Changing a nanobody against a Pseudoalteromonas DUF4325 protein

The target is a DUF4325 domain-containing protein from an unclassified Pseudoalteromonas, possibly a single domain of it: MFKKLSKDFSKIPFGRSKIDGKDNGTKFREVHLRKWVSDCLASDEHLELDLNDLDIPMTSSFMEESFGGLIRFGYVEKADLLRILKLKSDDMSYIYEINEYISNAIQDPSAIKYDM

The starting nanobody, numbered sequentially like the target, is: QVQLVESGGGVVQAGGSLRLSCAASGSTSNILLMAWYRQAPGNVRRLVAAILVAEGGTNYEDSVRGRFTISRDNAENTVSLQMNSLKPEDTAIYYCNVYKRRPGTRDVETSWGQGTQVTVSS

Co-folded model of the target and the binder:
Amino acid sequence: MFKKLSKDFSKIPFGRSKIDGKDNGTKFREVHLRKWVSDCLASDEHLELDLNDLDIPMTSSFMEESFGGLIRFGYVEKADLLRILKLKSDDMSYIYEINEYISNAIQDPSAIKYDM
Amino acid sequence: QVQLVESGGGVVQAGGSLRLSCAASGSTSNILLMAWYRQAPGNVRRLVAAILVAEGGTNYEDSVRGRFTISRDNAENTVSLQMNSLKPEDTAIYYCNVYKRRPGTRDVETSWGQGTQVTVSS
């Protein structure tokens, strides 16, 4: 499965919730990323996600809410997500930072799901 | 082109406060994002806080959330960073940054301030 953040979601992804911006990390996770991950797990495919061609820098809050949130809310196991997710970016720092958020995330039954 | 003029850096004791200010001038009509970055010695420059111009939404690095507040004055194209409850680990050079779209194109360009030193002593 191939997806491009700037095409399939937004050129200006930002923040965690609707208070931060309309194209926020909770919206990306709940509306798009969660389903893409679930479908790839079911078909034993890779999710290739291209992070290039954004109009603003990708922020730490967006990256953590989107990808760390998959683990935090128990939508996917960390090992499975790291196995299926293949990030493409000319700026390797985004790949490193997202992988760190996934690696350090822990499922949290008390986690608060923000408004989209 | 956007020119950025920063002010407000200095030396402060732990628990103290500082307010950084950055005035944007020149071609300011297509600004997408105004931000503060910081760079500690031996580290890469990292985003501290950002504000979306159109929606006014804000984003913060987790280590500063609840302590730092980014704000924008639309009339003056000034972005400010109110820094409260400062810690020694906040010691860094702070940079103002703007992302804007070039008129008549889809190209995005960035502009940087000169940086201002913030030093927090224990």

All structures and binding effects here are computed predictions, and none is an experimental measurement.

1. The binder's L52, in CDR2, rests against F14 in a target loop. What does L52Q do to predicted affinity? It lowers it sharply. The variant has no reliable docked position, so there are no new contacts to read. A polar amide is probably a poor replacement for leucine against an aromatic ring.

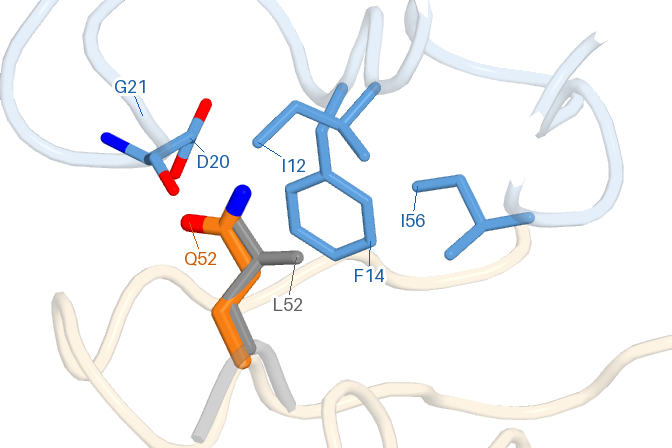
L52Q laid onto the earlier design's pose, with the old side chain gray, the new one orange, and target residues including I12, F14 and I56 blue. Throughout, dashed lines are the polar contacts of just the one model drawn; the text goes by what most predictions agree on, which may be fewer bonds.

2. Also in CDR2, N59 touches the target's F14 and T59 and hydrogen-bonds to its S61. How does modelled binding shift, if at all, with N59H? It shifts upward, and this variant becomes the parent sequence. Histidine keeps the same partners, so the contacts alone do not explain the gain. Its ring may offer a broader packing surface while still supplying the hydrogen bond.

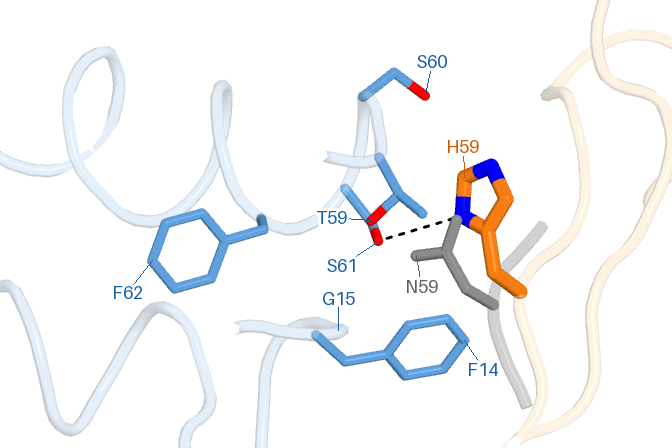
N59H beside target residues F14, T59, S60 and S61.

3. In the current parent sequence, L32 of CDR1 lies against the target's D55. Would you expect L32V to loosen the binder's hold? Yes, it is predicted to loosen, so leucine stays. Valine touches the target's I56 instead, and the binder's R106 comes close to the target's K11, another positive charge. The shorter side chain may fit this spot less well, and repulsion could add to the cost.

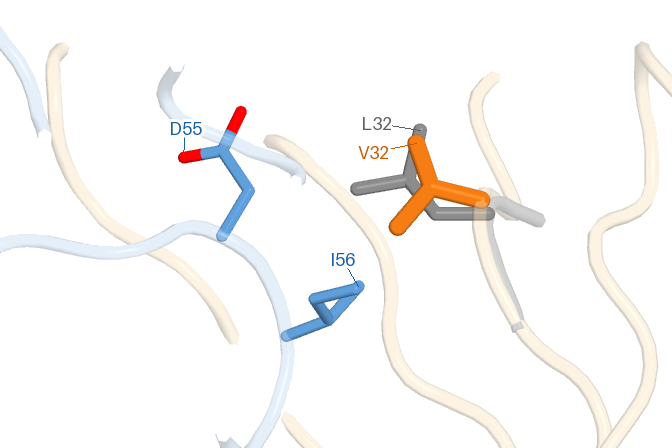
L32V with the target's D55 and I56.

4. G57 of CDR2 only grazes the target's F14, I19 and D20. Is G57N harmful or helpful to the modelled complex? Very harmful. No dependable binding arrangement emerges. Glycine takes little room and allows backbone angles that other residues resist, and either property could matter this close to the target.

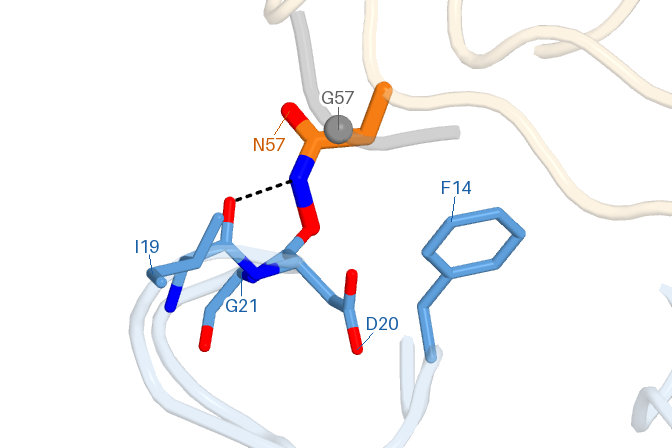
G57N near target residues F14, I19, D20 and G21.

5. In CDR3, Y99 sits against the target's I56 and P57. Would you class Y99V as enhancing, reducing or neutral for predicted affinity? Strongly reducing. Valine retains only the contact with P57, and the binder's L33 loses its own contact with that proline. Aromatic rings pack well against proline, and tyrosine probably also supports the neighboring contacts in a way that valine is too small to do.

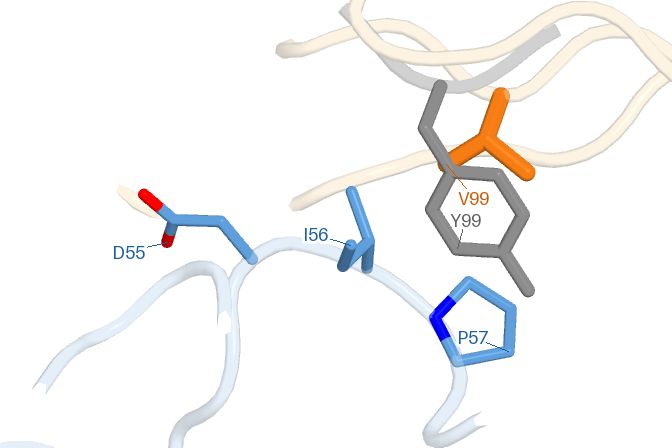
Y99V with the target's D55, I56 and P57.

6. The binder's H59 contacts the target's F14, T59 and S61, while R101 in CDR3 forms a salt bridge with the target's D55. Is the H59N/R101L variant predicted to bind worse? Yes, worse, and neither change is kept. N59 holds the same partners and adds a hydrogen bond to the S61 backbone, but L101 scarcely reaches D55, and the binder's R106 approaches the target's K11. Losing the salt bridge plausibly hurts. However, we have already seen asparagine fare worse than histidine at 59, so we cannot assign the loss to R101L.

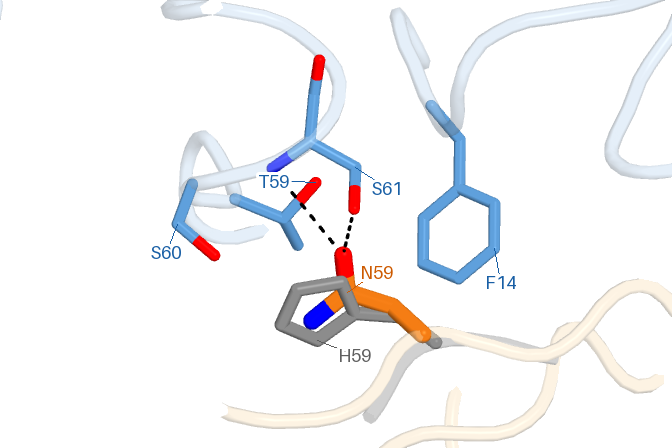
The H59N change with target residues F14, T59, S60 and S61.

7. L33, in CDR1, nestles against three nonpolar target residues, F14, I56 and P57. What does L33H do to computed affinity? It lowers it greatly, and the binder cannot be placed with confidence. A flat, polar ring probably matches this greasy patch poorly in both shape and chemistry.

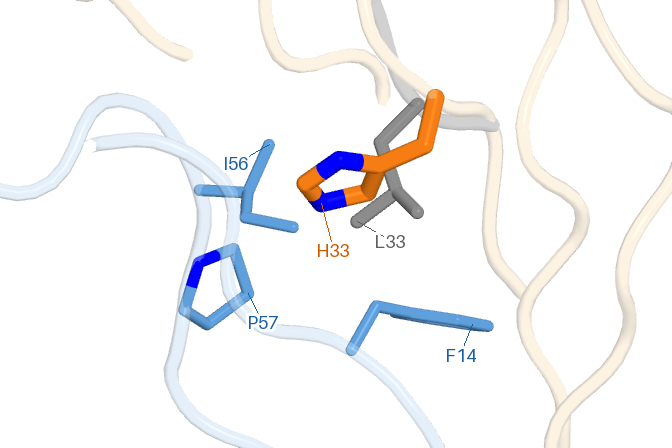
L33H laid onto the earlier design's pose, with the target's F14, I56 and P57.

8. The small A50 of CDR2 touches the target's F14. Which way does predicted binding move, if at all, with A50W? Steeply downward, with no convincing model of the complex. Tryptophan might seem a natural partner for phenylalanine, but where a methyl group already reaches the target, there is probably no room for a double ring.

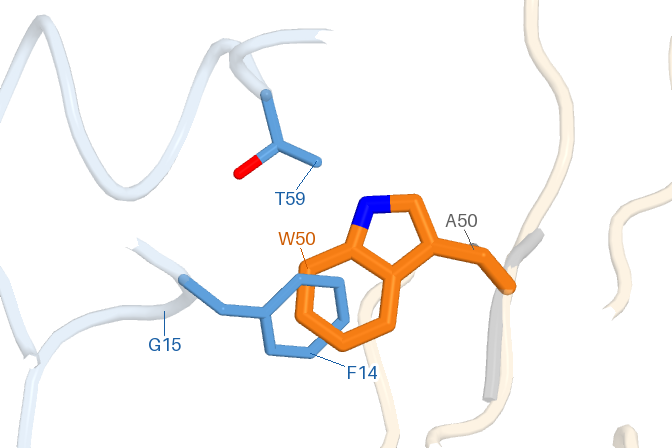
A50W laid onto the earlier design's pose, with the target's F14, G15 and T59.

9. Return to the binder's L33 and its contacts with the target's F14, I56 and P57. Would you expect L33R to weaken the hold? Yes, the predicted hold is far weaker, and the docking is uncertain. Arginine has a long hydrocarbon stem, but it ends in a charge that is likely costly to bury among nonpolar side chains.

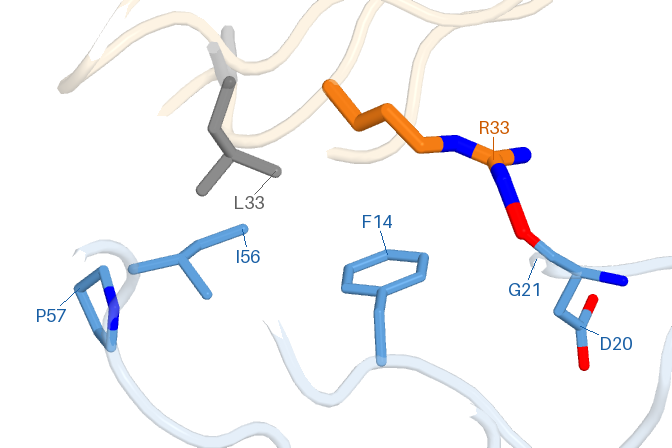
L33R among target residues F14, D20, G21, I56 and P57.

10. Take the same leucine, against the same three target residues. Does L33D harm or help the predicted complex? It harms it badly, again leaving no trustworthy placement. With histidine and both signs of charge faring so poorly, the simplest inference is that position 33 needs a hydrophobic side chain.

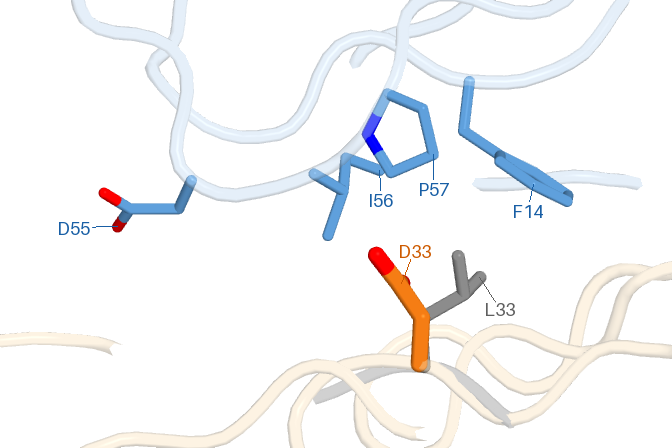
L33D laid onto the earlier design's pose, with the target's F14, D55, I56 and P57.

11. Next door, the binder's L32 leans on the target's D55. Is L32Y predicted to enhance affinity, reduce it or be neutral? To reduce it greatly. Tyrosine reaches the target's I12 and hydrogen-bonds to the backbone of D55, and the binder's Y99 gains a contact with D55 too. But the binder's L33 loses the target's F14, and the binder's E55 loses its hydrogen bond to the target's K22 backbone. The larger ring seems to win its new contacts by displacing more valuable ones.

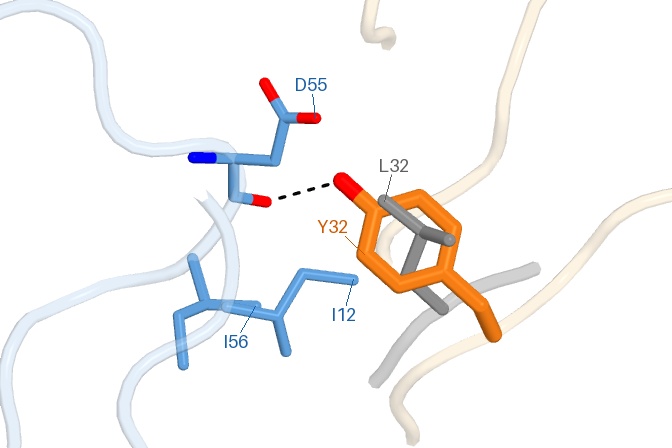
L32Y with the target's I12, D55 and I56.

12. L32G removes the side chain that meets the target's D55 altogether. Is this variant expected to bind worse? Yes, far worse, with no well-defined bound position. Glycine gives up the packing and may make CDR1 floppier. Since smaller and larger replacements both lose ground, leucine's size and shape appear to suit the site.

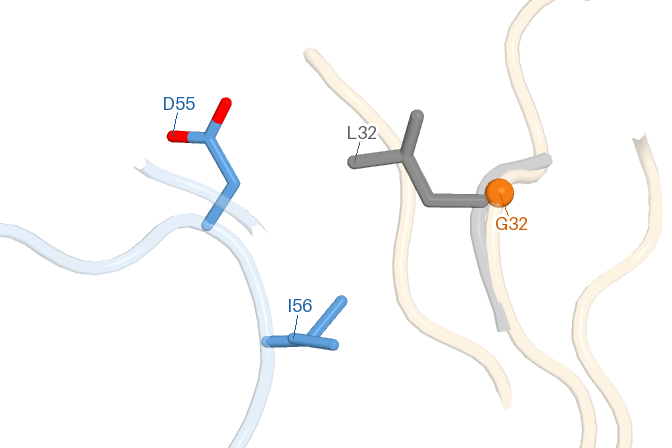
L32G laid onto the earlier design's pose, with the target's D55 and I56.

13. In CDR2, A54 has no consistent contact with the target, while E55 touches the target's G21 and K22 and hydrogen-bonds to the K22 backbone. What does A54E/E55S do to predicted affinity? It raises it, and both changes enter the parent sequence. E54 brushes the target's I12 and K22, and S55 hydrogen-bonds to the backbone of the target's D20. Moving the negative charge may keep it near the lysine while easing repulsion from the aspartate, but neither change can be credited alone.

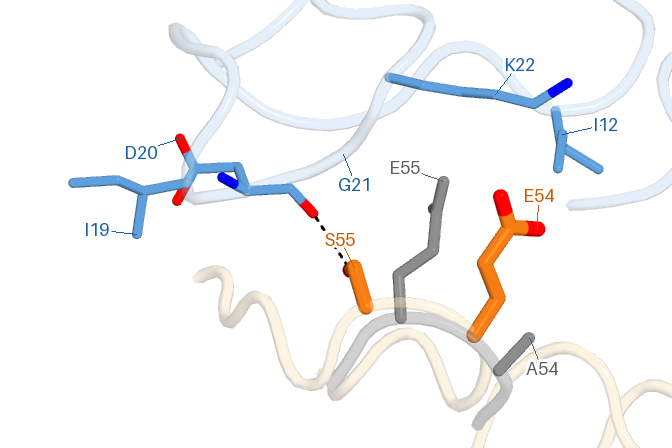
A54E/E55S with target residues I12, D20, G21 and K22.

14. The binder's G56, in the same loop, makes no lasting contact with the target. Does G56N shift computed binding, and in which direction? It shifts it upward, and the change is carried forward. Asparagine makes no lasting contact either, so the interface offers no explanation. An effect on the shape of CDR2 is possible.

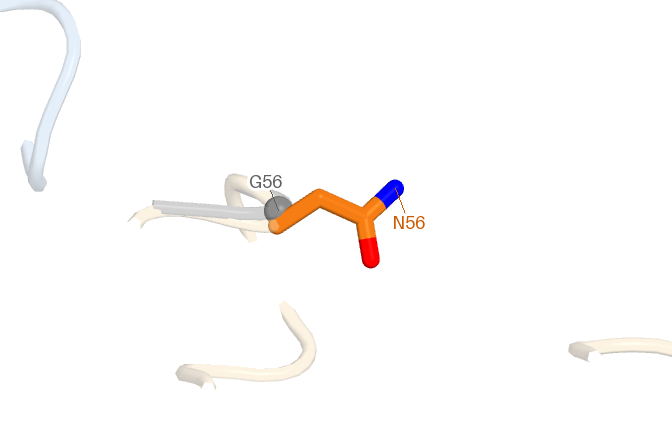
G56N, with no target residue close enough to be drawn.

15. R106 in CDR3 makes only glancing contact with the target's D55. Would you expect R106E to loosen the binder's hold? No, it is predicted to tighten it, and E106 joins the parent sequence. Glutamate also just skims D55, so direct contacts do not account for the gain. R106 comes near the target's K11 in two earlier variants, which suggests that reversing the charge may relieve a repulsion.

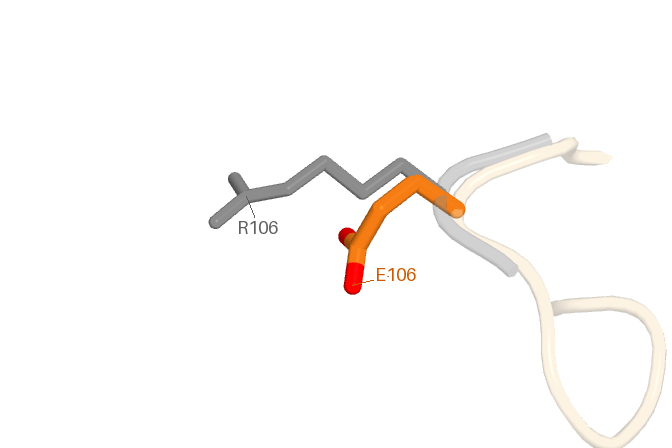
R106E, with no target residue near enough to be shown.

16. The binder's S55 hydrogen-bonds to the backbone of the target's D20. Is S55G harmful or helpful to the predicted complex? Neither; it is roughly neutral, and serine is retained. Glycine has no regular contact with the target, so the hydrogen bond seems to be worth little, perhaps because water can satisfy the same groups.

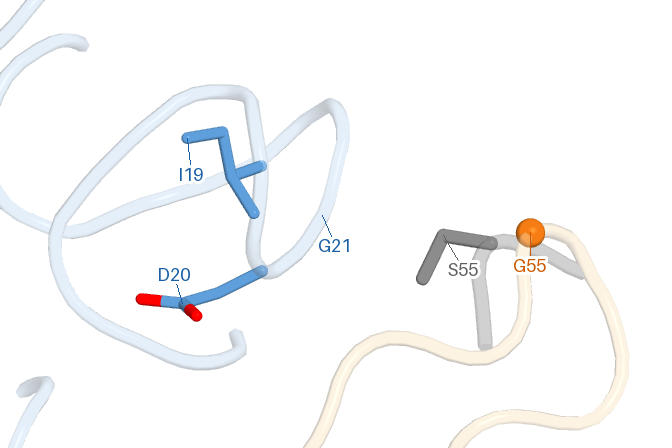
S55G beside the target's I19, D20 and G21.

17. The binder's H59 now lies against the target's F14, T59, S60 and S61, with a hydrogen bond to S61. Where would you place H59N on its own: enhancing, reducing or neutral? It reduces predicted affinity, so histidine stays. Asparagine hydrogen-bonds to the side chains and backbones of both serines, yet packs against only F14 and T59. The binder's L32 also loses the target's I56, and its A50 loses F14. Extra hydrogen bonds apparently fail to repay the lost packing.

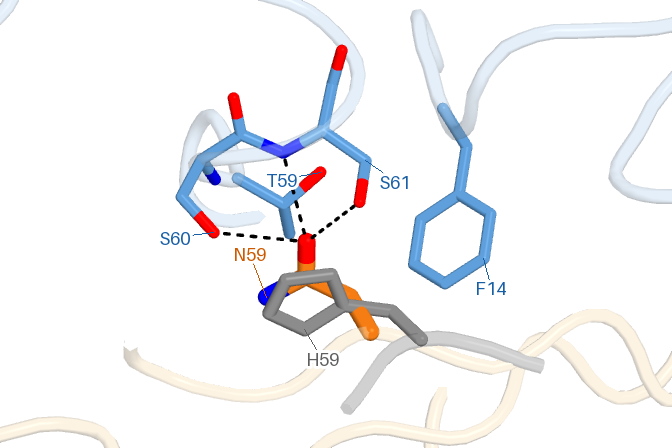
H59N with the target's F14, T59, S60 and S61.

18. With its CDR2 neighbors changed, the binder's G57 still lightly touches the target's F14, I19 and D20. Is G57N predicted to bind worse in this setting? Yes, much worse. This time asparagine settles against D20 and hydrogen-bonds to its backbone, but the binder's S55 loses its bond to that residue. The binder's L32 and L33 also lose the target's I56 and F14, respectively. The added side chain probably pushes the binder off its hydrophobic contacts.

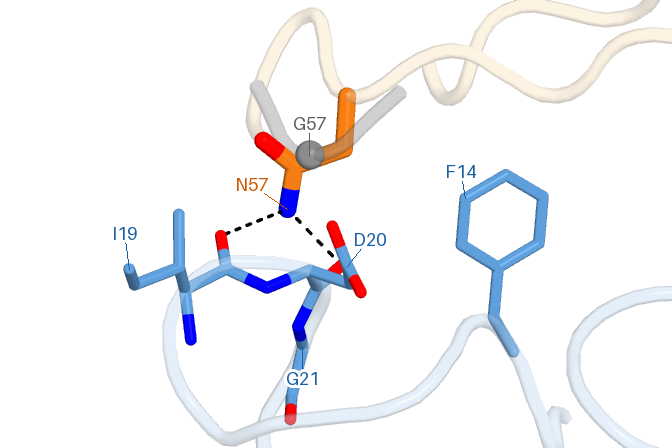
G57N with target residues F14, I19, D20 and G21.

19. At that same glycine, skirting the target's F14, I19 and D20, what does G57R do to modelled affinity? It lowers it severely. Arginine lies against I19 and D20 and hydrogen-bonds to the I19 backbone. Meanwhile the binder's L32 loses the target's I56, and both L33 and A50 lose F14. As with asparagine, a local gain seems to come at the expense of the central packing.

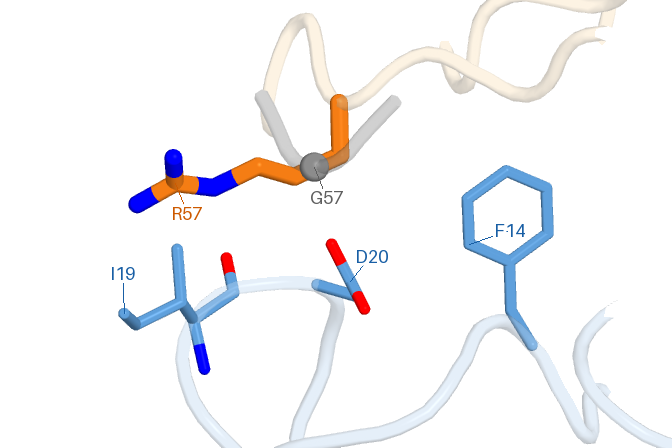
G57R with the target's F14, I19 and D20.

The best design overall carries A54E/E55S/G56N/N59H/R106E. It has a confidently modelled interface and is predicted to bind far better than the starting nanobody: QVQLVESGGGVVQAGGSLRLSCAASGSTSNILLMAWYRQAPGNVRRLVAAILVESNGTHYEDSVRGRFTISRDNAENTVSLQMNSLKPEDTAIYYCNVYKRRPGTEDVETSWGQGTQVTVSS

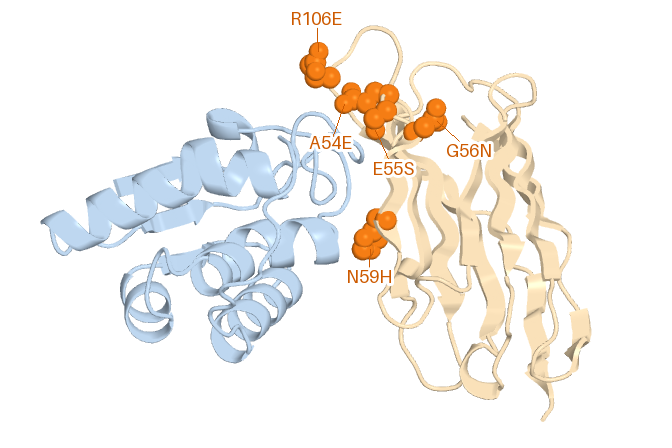
The whole final complex, with the target pale blue, the binder pale orange, and side chains that differ from the start as orange spheres.

So what does this target want from a binder? The predictions favor a close, hydrophobic fit over its F14, I56 and P57. On the binder, that means leucines at 32, 33 and 52, a small side chain at 50, tyrosine at 99 and glycine at 57. Histidine is preferred to asparagine at 59, where it can both pack and hydrogen-bond at the target's helical S60 and S61. The binder's R101 and V108 meet the target's D55 in the final model, although neither is tested alone.

The predicted gains come mostly from the margins: glutamate at binder position 54 together with serine at 55, where glycine does about as well, asparagine at 56, and glutamate in place of arginine at 106. The predictions argue against polar or charged side chains at 33, glutamine at 52, bulk at 50, added side chains at 57, shrinking 99, and resizing 32. Above all, they disfavor buying new hydrogen bonds with the packing on the target's F14 and I56.